Reading an antibody interface on a cupin protein

The starting design is an antibody Fv that rests its long CDR-H3 loop against the target, a cupin domain-containing protein from Candidatus Bathyarchaeota archaeon. Every structure and binding outcome here is computed, and none is measured.

Target sequence: MEAKVVREEEARKITEFGGVIKEYVMGDTVHFLVGYFKPGETMKPHYHVEPEEVYYVIKGRGKVLLGEDWIPVEKGTAIYIPPKLVHTLTNTGDEELVMAFLHAPPEKGTLKLVERKE

Starting design: VH: EVQLVESGAEVKKPGASVKVSCKASGYDFEVYQIHWVRQAPGQRLEWMGWIYSNKGKTKYSQKFQDRVTITRDTSASTAYMELSSLRSEDTAIYYCARERFLYDYDEGLRLIKFLYYWGQGTLVTVSS VL: QSALTQPASVSGSPGQSITISCTGTSSDVWDFDDVSWFQQHPGKAPKLMLYDASKRPSGVSSRFSGSKSGNTASLTISGLQAEDEADYYCSSFDFSFRAVFGGGTKLTVL

Computed backbone of the complex, before any changes:
Amino acid sequence: MEAKVVREEEARKITEFGGVIKEYVMGDTVHFLVGYFKPGETMKPHYHVEPEEVYYVIKGRGKVLLGEDWIPVEKGTAIYIPPKLVHTLTNTGDEELVMAFLHAPPEKGTLKLVERKE
Amino acid sequence: EVQLVESGAEVKKPGASVKVSCKASGYDFEVYQIHWVRQAPGQRLEWMGWIYSNKGKTKYSQKFQDRVTITRDTSASTAYMELSSLRSEDTAIYYCARERFLYDYDEGLRLIKFLYYWGQGTLVTVSS
Amino acid sequence: QSALTQPASVSGSPGQSITISCTGTSSDVWDFDDVSWFQQHPGKAPKLMLYDASKRPSGVSSRFSGSKSGNTASLTISGLQAEDEADYYCSSFDFSFRAVFGGGTKLTVL
Repeated sequence: MEAKVVREEEARKITEFGGVIKEYVMGDTVHFLVGYFKPGETMKPHYHVEPEEVYYVIKGRGKVLLGEDWIPVEKGTAIYIPPKLVHTLTNTGDEELVMAFLHAPPEKGTLKLVERKE
Repeated sequence: EVQLVESGAEVKKPGASVKVSCKASGYDFEVYQIHWVRQAPGQRLEWMGWIYSNKGKTKYSQKFQDRVTITRDTSASTAYMELSSLRSEDTAIYYCARERFLYDYDEGLRLIKFLYYWGQGTLVTVSS
Repeated sequence: QSALTQPASVSGSPGQSITISCTGTSSDVWDFDDVSWFQQHPGKAPKLMLYDASKRPSGVSSRFSGSKSGNTASLTISGLQAEDEADYYCSSFDFSFRAVFGGGTKLTVL
């Protein structure tokens, strides 16, 4: 795979999981995205079957669900998430939460959403 | 299809230990808790504990915490319950059950948990 | 382990409605909004009939309904049938994430 530079306006926009997620890179072994969440916005709870994931807080603050535990996070925090662990995030601040997402291997649509109460 | 299949009936003497297995299939084993619940003849259901399969974290009933050990083998998708220092009062059917959970988005992602899937039960008889 | 109190037995005739209560000792110990109800026939594993106090899982008859008020949850079975004769248990999780079962109620259909 050749080296490339991806600017924000070129990243693929994903809105189906909550907030706005922009996919910058889907490489052979790594997958890099950035999510933008308004105050109070929450991503849909889910887990990945194969990928390991790292969350990194670029800006703002919130809380991250890891299984049954909610962990407060702020700018400069990294979170390792193993395969098959339910996780999500909520913006608990009063400004935009900007979160980097790294998957290895790439998440190719195999994630599973947790059931929602009807 | 989610299935939980338990090991066969056991006969034990007082003072011995028993280890009941619960083989899971039809779902991602690491994601969900497995609970152990027993029922002595003519008695109520008694919760013994749970294990989160991913990390092996456990929680035990105060009644059983000194004698019960719950473990798992992730590669075999199997949970185990071991009860030590058996007494005649431990004669019971031992069930494994898998949690199911939902999130209520209208209530701040309130977690709703319930024991939906059950094994067939394992009779353990402790005779002196 | 926190106590959930159920009547030891209830009875009804075919076609009638019956109600089984489940009363907790304190809301400080367990979450009344997350009450489950189980039906158990002799020799069988428990079957979930209701969760979240009032919700039916797929495949459970609408004859089974639930409600709560204060520290008491209730299971109501309408149009009582012979196959409803069984033991019924309420359960919930305490704030330490331990499950608690009620003592059970034997339903007899006369």

Numbering runs sequentially along each chain rather than by an antibody scheme. Binder residues carry VH or VL, and unmarked residues belong to the target. CDR-H3 lies along the target's tail, V114 to K117, where VH Y103 makes backbone hydrogen bonds, and it also reaches P45, W70 and V86. CDR-H1 meets Y47 and K84, while VH Q33 and VH K113 engage E68. Each design is compared with the template, the best design so far.

1. Problem: Identify the predicted impact of VH E30L/R100Y on binding strength. Solution: It decreases. In the template, VH E30 in CDR-H1 forms a salt bridge with K84, and VH R100 in CDR-H3 forms one with E115. Neither replacement is charged, and the variant cannot be placed reliably on the target. Losing the two charge pairs is a plausible cause, though their shares cannot be separated. The template stays.

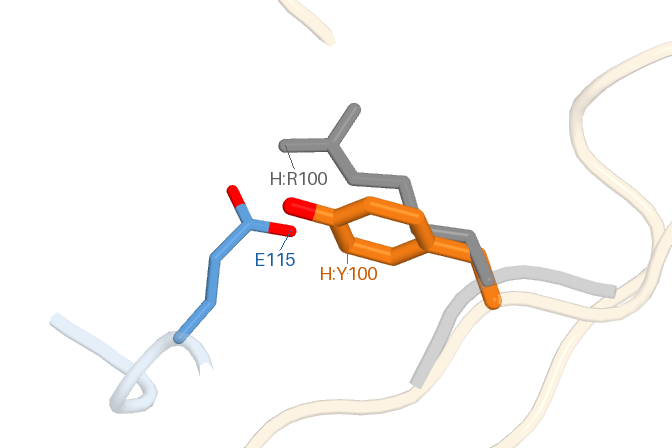
VH R100Y near target E115, with the variant laid onto the earlier design's pose; the old side chain is gray, the new one orange and the target's residues blue. These views use one predicted model apiece and draw its polar contacts as dashes; a bond that most other predictions lack is treated as absent in the text.

2. Problem: Assess whether VH D28Y damages binding. Solution: It doesn't; predicted binding improves. The CDR-H1 aspartate lies against Y47 and K84, with a hydrogen bond to Y47 and a salt bridge to K112. Tyrosine gives up both polar links but keeps touching Y47 and K84, and adds V49. A broad ring probably suits this patch of aromatic and aliphatic surface better than a small acid does. This design becomes the template.

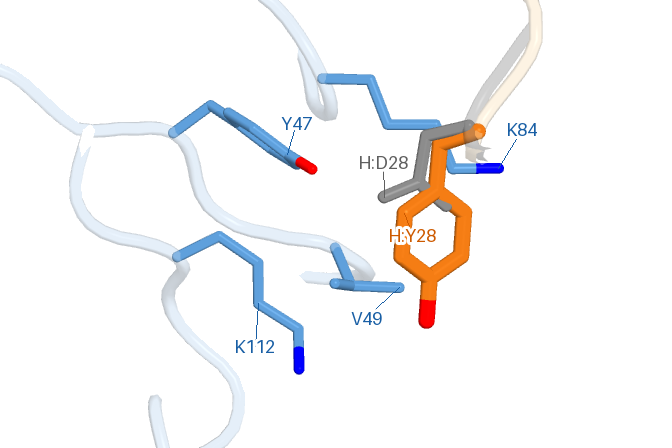
VH D28Y with target Y47, V49, K84 and K112.

3. Problem: Relative to the template, is VH L102E a tighter or a looser binder? Solution: Much looser, by prediction. This CDR-H3 leucine rests against E115 and K117, and with glutamate no dependable pose emerges. An acid might seem a good partner for K117, but it would also sit beside the acidic E115. Leucine probably works by covering the hydrocarbon stems of both side chains. The mutation is dropped.

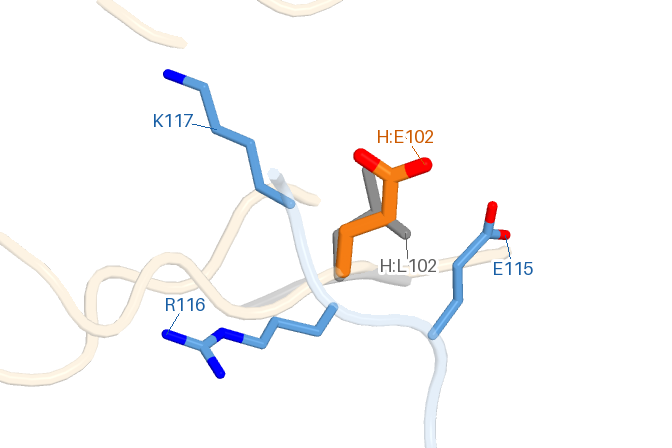
VH L102E with target E115, R116 and K117.

4. Problem: Is the interaction likely to be reinforced by VH R100S? Solution: No, it is likely to be badly undermined. Serine is too short and lacks the charge to replace arginine's salt bridge with E115, and the model finds no convincing placement for the complex. Since this mutation comes alone, it shows that the prediction depends heavily on VH R100. The template keeps its arginine.

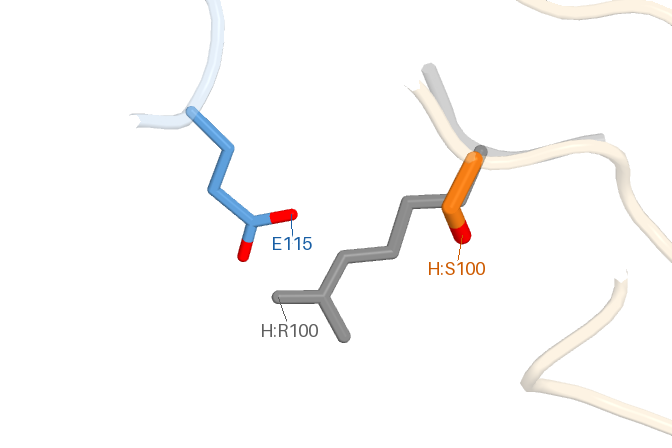
VH R100S with target E115.

5. Problem: What is the expected binding outcome of VL F97K? Solution: Probably improved binding. The CDR-L3 phenylalanine has no lasting contact with the target, whereas lysine forms salt bridges with E68 and D69. VH L111 also settles against E68, while VH Y52 leaves G67. The gain plausibly comes from putting a positive charge beside two acids without giving up a contact at that position. This design is the new template.

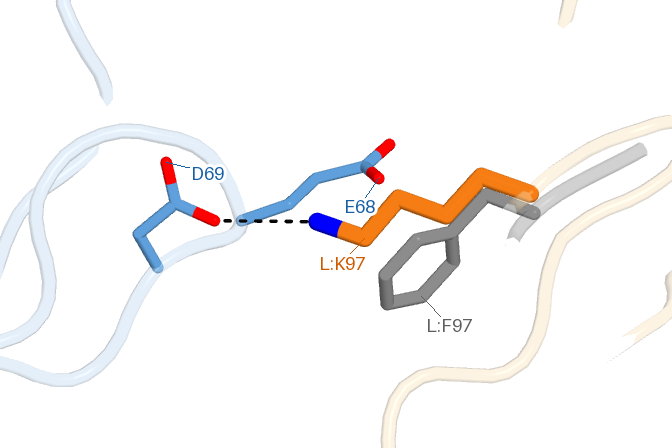
VL F97K with target E68 and D69.

6. Problem: Give me a call on VH Y52K/L109F: keep, cut, or indifferent? Solution: Cut; predicted binding worsens sharply. VH Y52 in CDR-H2 leans on L85, but lysine only grazes D69. In CDR-H3, VH F109 retains leucine's contacts with T42, P45 and W70 and adds T88. Other contacts form at T42, E115 and R116, yet VH F101 loses V86 and V114, and VH N54 loses its hydrogen bond to the P83 backbone. The new contacts apparently do not make up for those losses, and either mutation could be responsible.

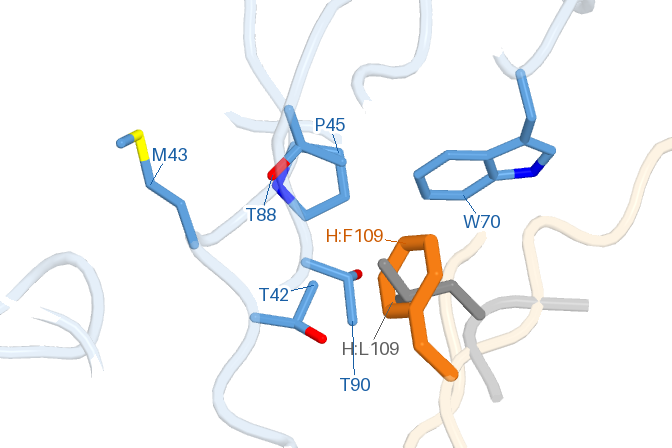
VH L109F with target T42, M43, P45, W70, T88 and T90.

7. Problem: Identify the impact of VH R100P on binding strength. Solution: Predicted strength falls steeply. Proline makes no stable target contact, so the E115 salt bridge disappears. Contacts appear around G67, E68 and D69, while VH F101 leaves V114 and VH Y105 leaves K44. Proline may distort the loop, but the simplest explanation is the one shared with tyrosine and serine: none supplies a positive charge for E115. The template is unchanged.

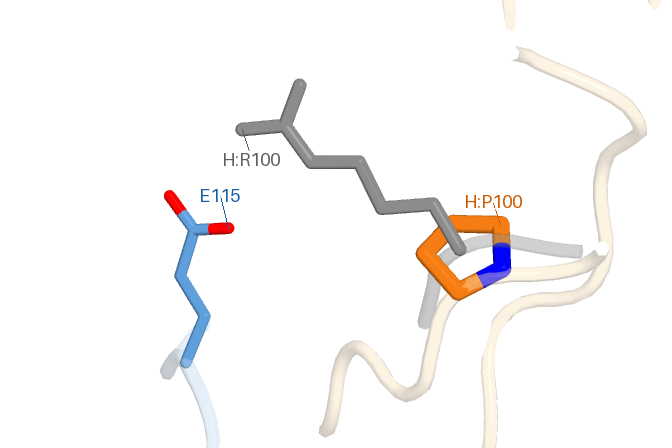
VH R100P with target E115.

8. Problem: Assess whether VH Y105W damages binding. Solution: It doesn't; modelled binding is about level. At this CDR-H3 position, both rings lie against K44, P45 and R116, so the larger tryptophan finds no new partner. Elsewhere, VL K97 loses its salt bridge with E68. The site seems to accept either aromatic residue without rewarding extra size, and tyrosine stays.

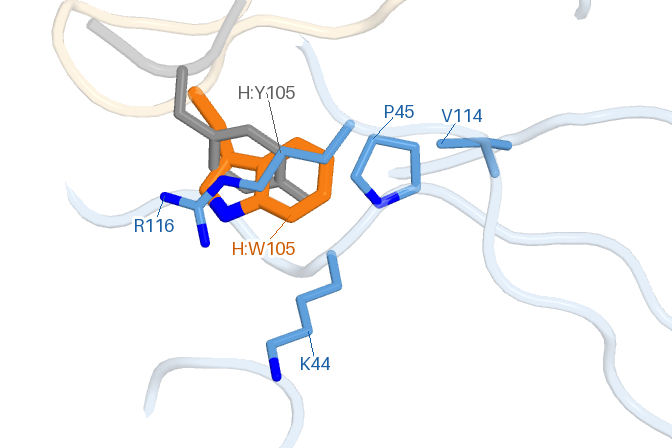
VH Y105W with target K44, P45, V114 and R116.

9. Problem: Compared with the template, is VH F101I/Y103F tighter or looser? Solution: Tighter, in the prediction. Within CDR-H3, VH I101 touches V86 and V114 just as phenylalanine does. VH F103 preserves the contacts with P45, L65 and V114 and the backbone hydrogen bonds to E115 and K117, and now reaches V86 too. Farther off, VH K57 pairs with D69 and VL K55 touches K117. A branched side chain beside a ring with no hydroxyl may fit this nonpolar surface more snugly, though neither mutation can be credited alone. Both enter the template.

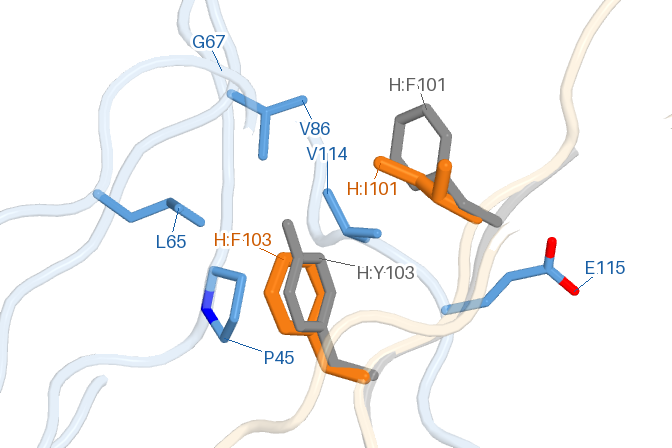
VH F101I/Y103F with target P45, L65, G67, V86, V114 and E115.

10. Problem: Is the interaction likely to be reinforced by VH Y28E/E30L? Solution: No, it is likely to be severely weakened. VH E28 stays on Y47 and forms a salt bridge with K84, but loses tyrosine's contact with V49. VH L30 still touches K84 but cannot pair with its charge. In effect, the salt bridge moves along CDR-H1 and the ring is lost. VH F103 also leaves V86, and VH L111 leaves E68. Both mutations are discarded.

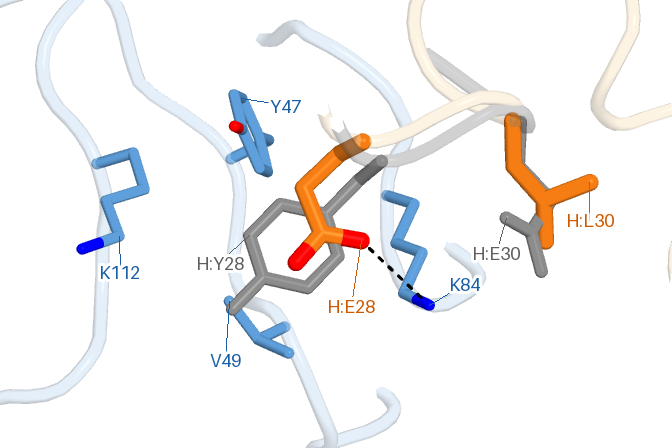
VH Y28E/E30L with target Y47, V49, K84 and K112.

11. Problem: What is the expected binding outcome of VH K113R? Solution: Probably diminished binding. The CDR-H3 lysine forms a salt bridge with E68, whereas arginine merely rests against it and hydrogen-bonds to the G67 backbone. VH K57 picks up E68 and VH L111 gains L65, but VH Q33 loses its E68 hydrogen bond, VH I101 loses V86 and VH F103 loses L65. The bulkier head group seems to unsettle its neighbours despite carrying the same charge. Lysine stays.

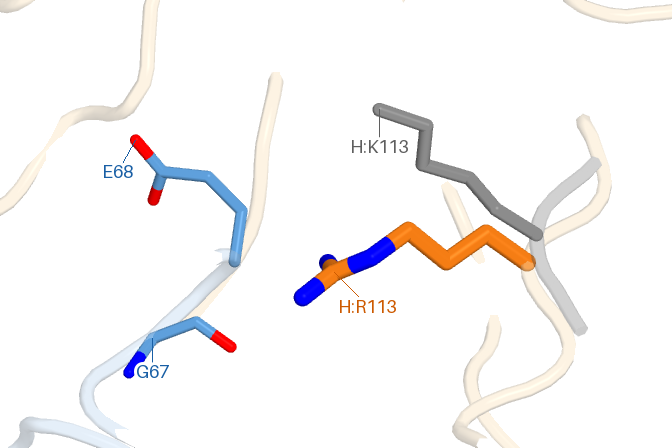
VH K113R with target G67 and E68.

12. Problem: Give me a call on VH F114R: keep, cut, or indifferent? Solution: Cut; computed binding worsens. This CDR-H3 phenylalanine makes no persistent target contact, and arginine adds a salt bridge with E115, so the contacts do not explain the decline. One possibility is that the ring supports the loop from within the antibody.

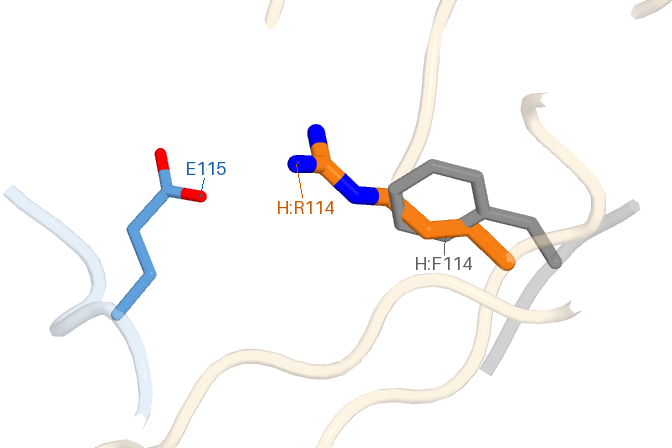
VH F114R with target E115.

13. Problem: Identify the impact of VH Y28E/F114R on binding strength. Solution: It is predicted to drop greatly. VH E28 touches Y47 and V49 and pairs with K84, while VH R114, like the phenylalanine it replaces, holds no target contact. VH F103 shifts from L65 and V86 toward T42 and W70, VH L109 gains a backbone hydrogen bond to W70, and VH I101 loses V86. The fall exceeds that of VH F114R alone, suggesting that losing the tyrosine adds its own cost. The template stands.

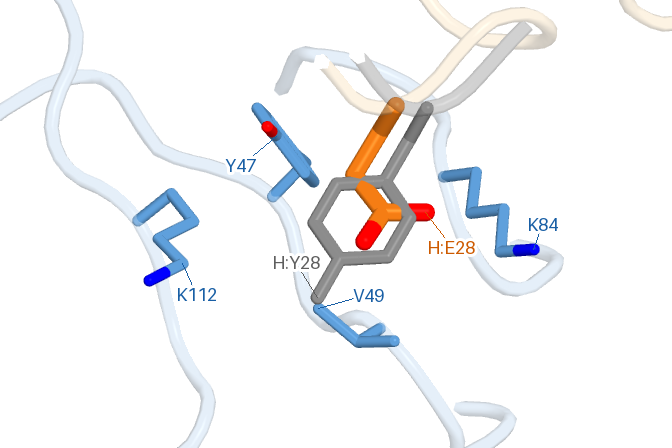
VH Y28E with target Y47, V49, K84 and K112.

14. Problem: Assess whether VH Y28E/I112V damages binding. Solution: It does; predicted binding suffers. VH E28 again touches Y47 and V49 and pairs with K84. In CDR-H3, VH I112 lies against K117, which the shorter valine only brushes. The VH K57 salt bridge with D69 goes, as do the contacts of VH I101 with V86 and VH Y105 with P45. Both mutations shrink a packing side chain, which may explain the loss, and neither is kept.

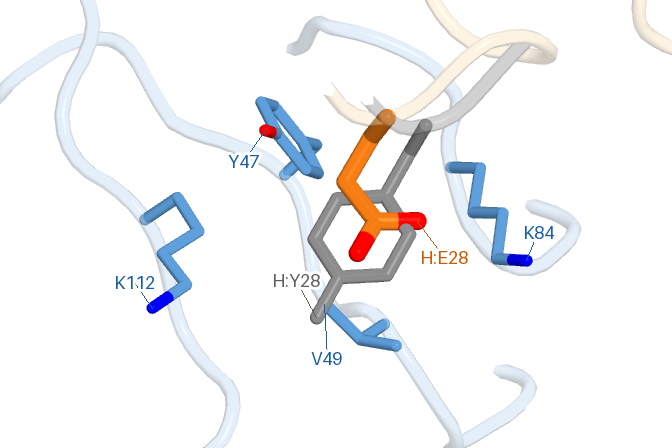
VH Y28E with target Y47, V49, K84 and K112.

The best design overall is design 9, carrying VH D28Y/F101I/Y103F and VL F97K. It is predicted to bind far better than the start, with a confidently modelled interface.

Final design: VH: EVQLVESGAEVKKPGASVKVSCKASGYYFEVYQIHWVRQAPGQRLEWMGWIYSNKGKTKYSQKFQDRVTITRDTSASTAYMELSSLRSEDTAIYYCARERILFDYDEGLRLIKFLYYWGQGTLVTVSS VL: QSALTQPASVSGSPGQSITISCTGTSSDVWDFDDVSWFQQHPGKAPKLMLYDASKRPSGVSSRFSGSKSGNTASLTISGLQAEDEADYYCSSFDFSKRAVFGGGTKLTVL

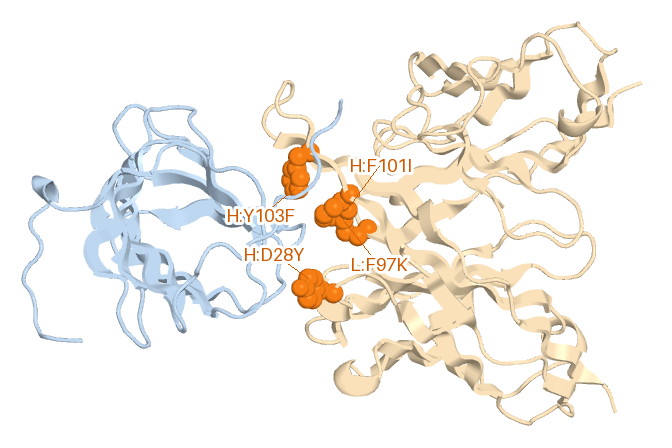
The whole final complex, with the target pale blue, the binder pale orange and the side chains that differ from the start as orange spheres.

On this target, the predictions favor a nonpolar CDR-H3 core: VH I101 and VH F103 covering P45, L65, V86 and V114, and VH L102 resting on a tail held by backbone hydrogen bonds. They favor tyrosine at VH 28 over Y47, V49 and K84, and accept tyrosine or tryptophan at VH 105. Around that core they favor arginine at VH 100 for E115 and lysine at VH 113 for E68, with the acids VH E30 and VH D104 retained opposite K84 and K117. Lysine at VL 97 also helps, although its salt bridges with E68 and D69 do not persist in the final model.

The predictions argue against removing VH R100, putting an acid at VH 28 or VH 102, and introducing arginine at VH 113 or VH 114. A new salt bridge does not guarantee a gain, and many of the poorer designs lose their hold on V86, so that nonpolar contact looks worth protecting.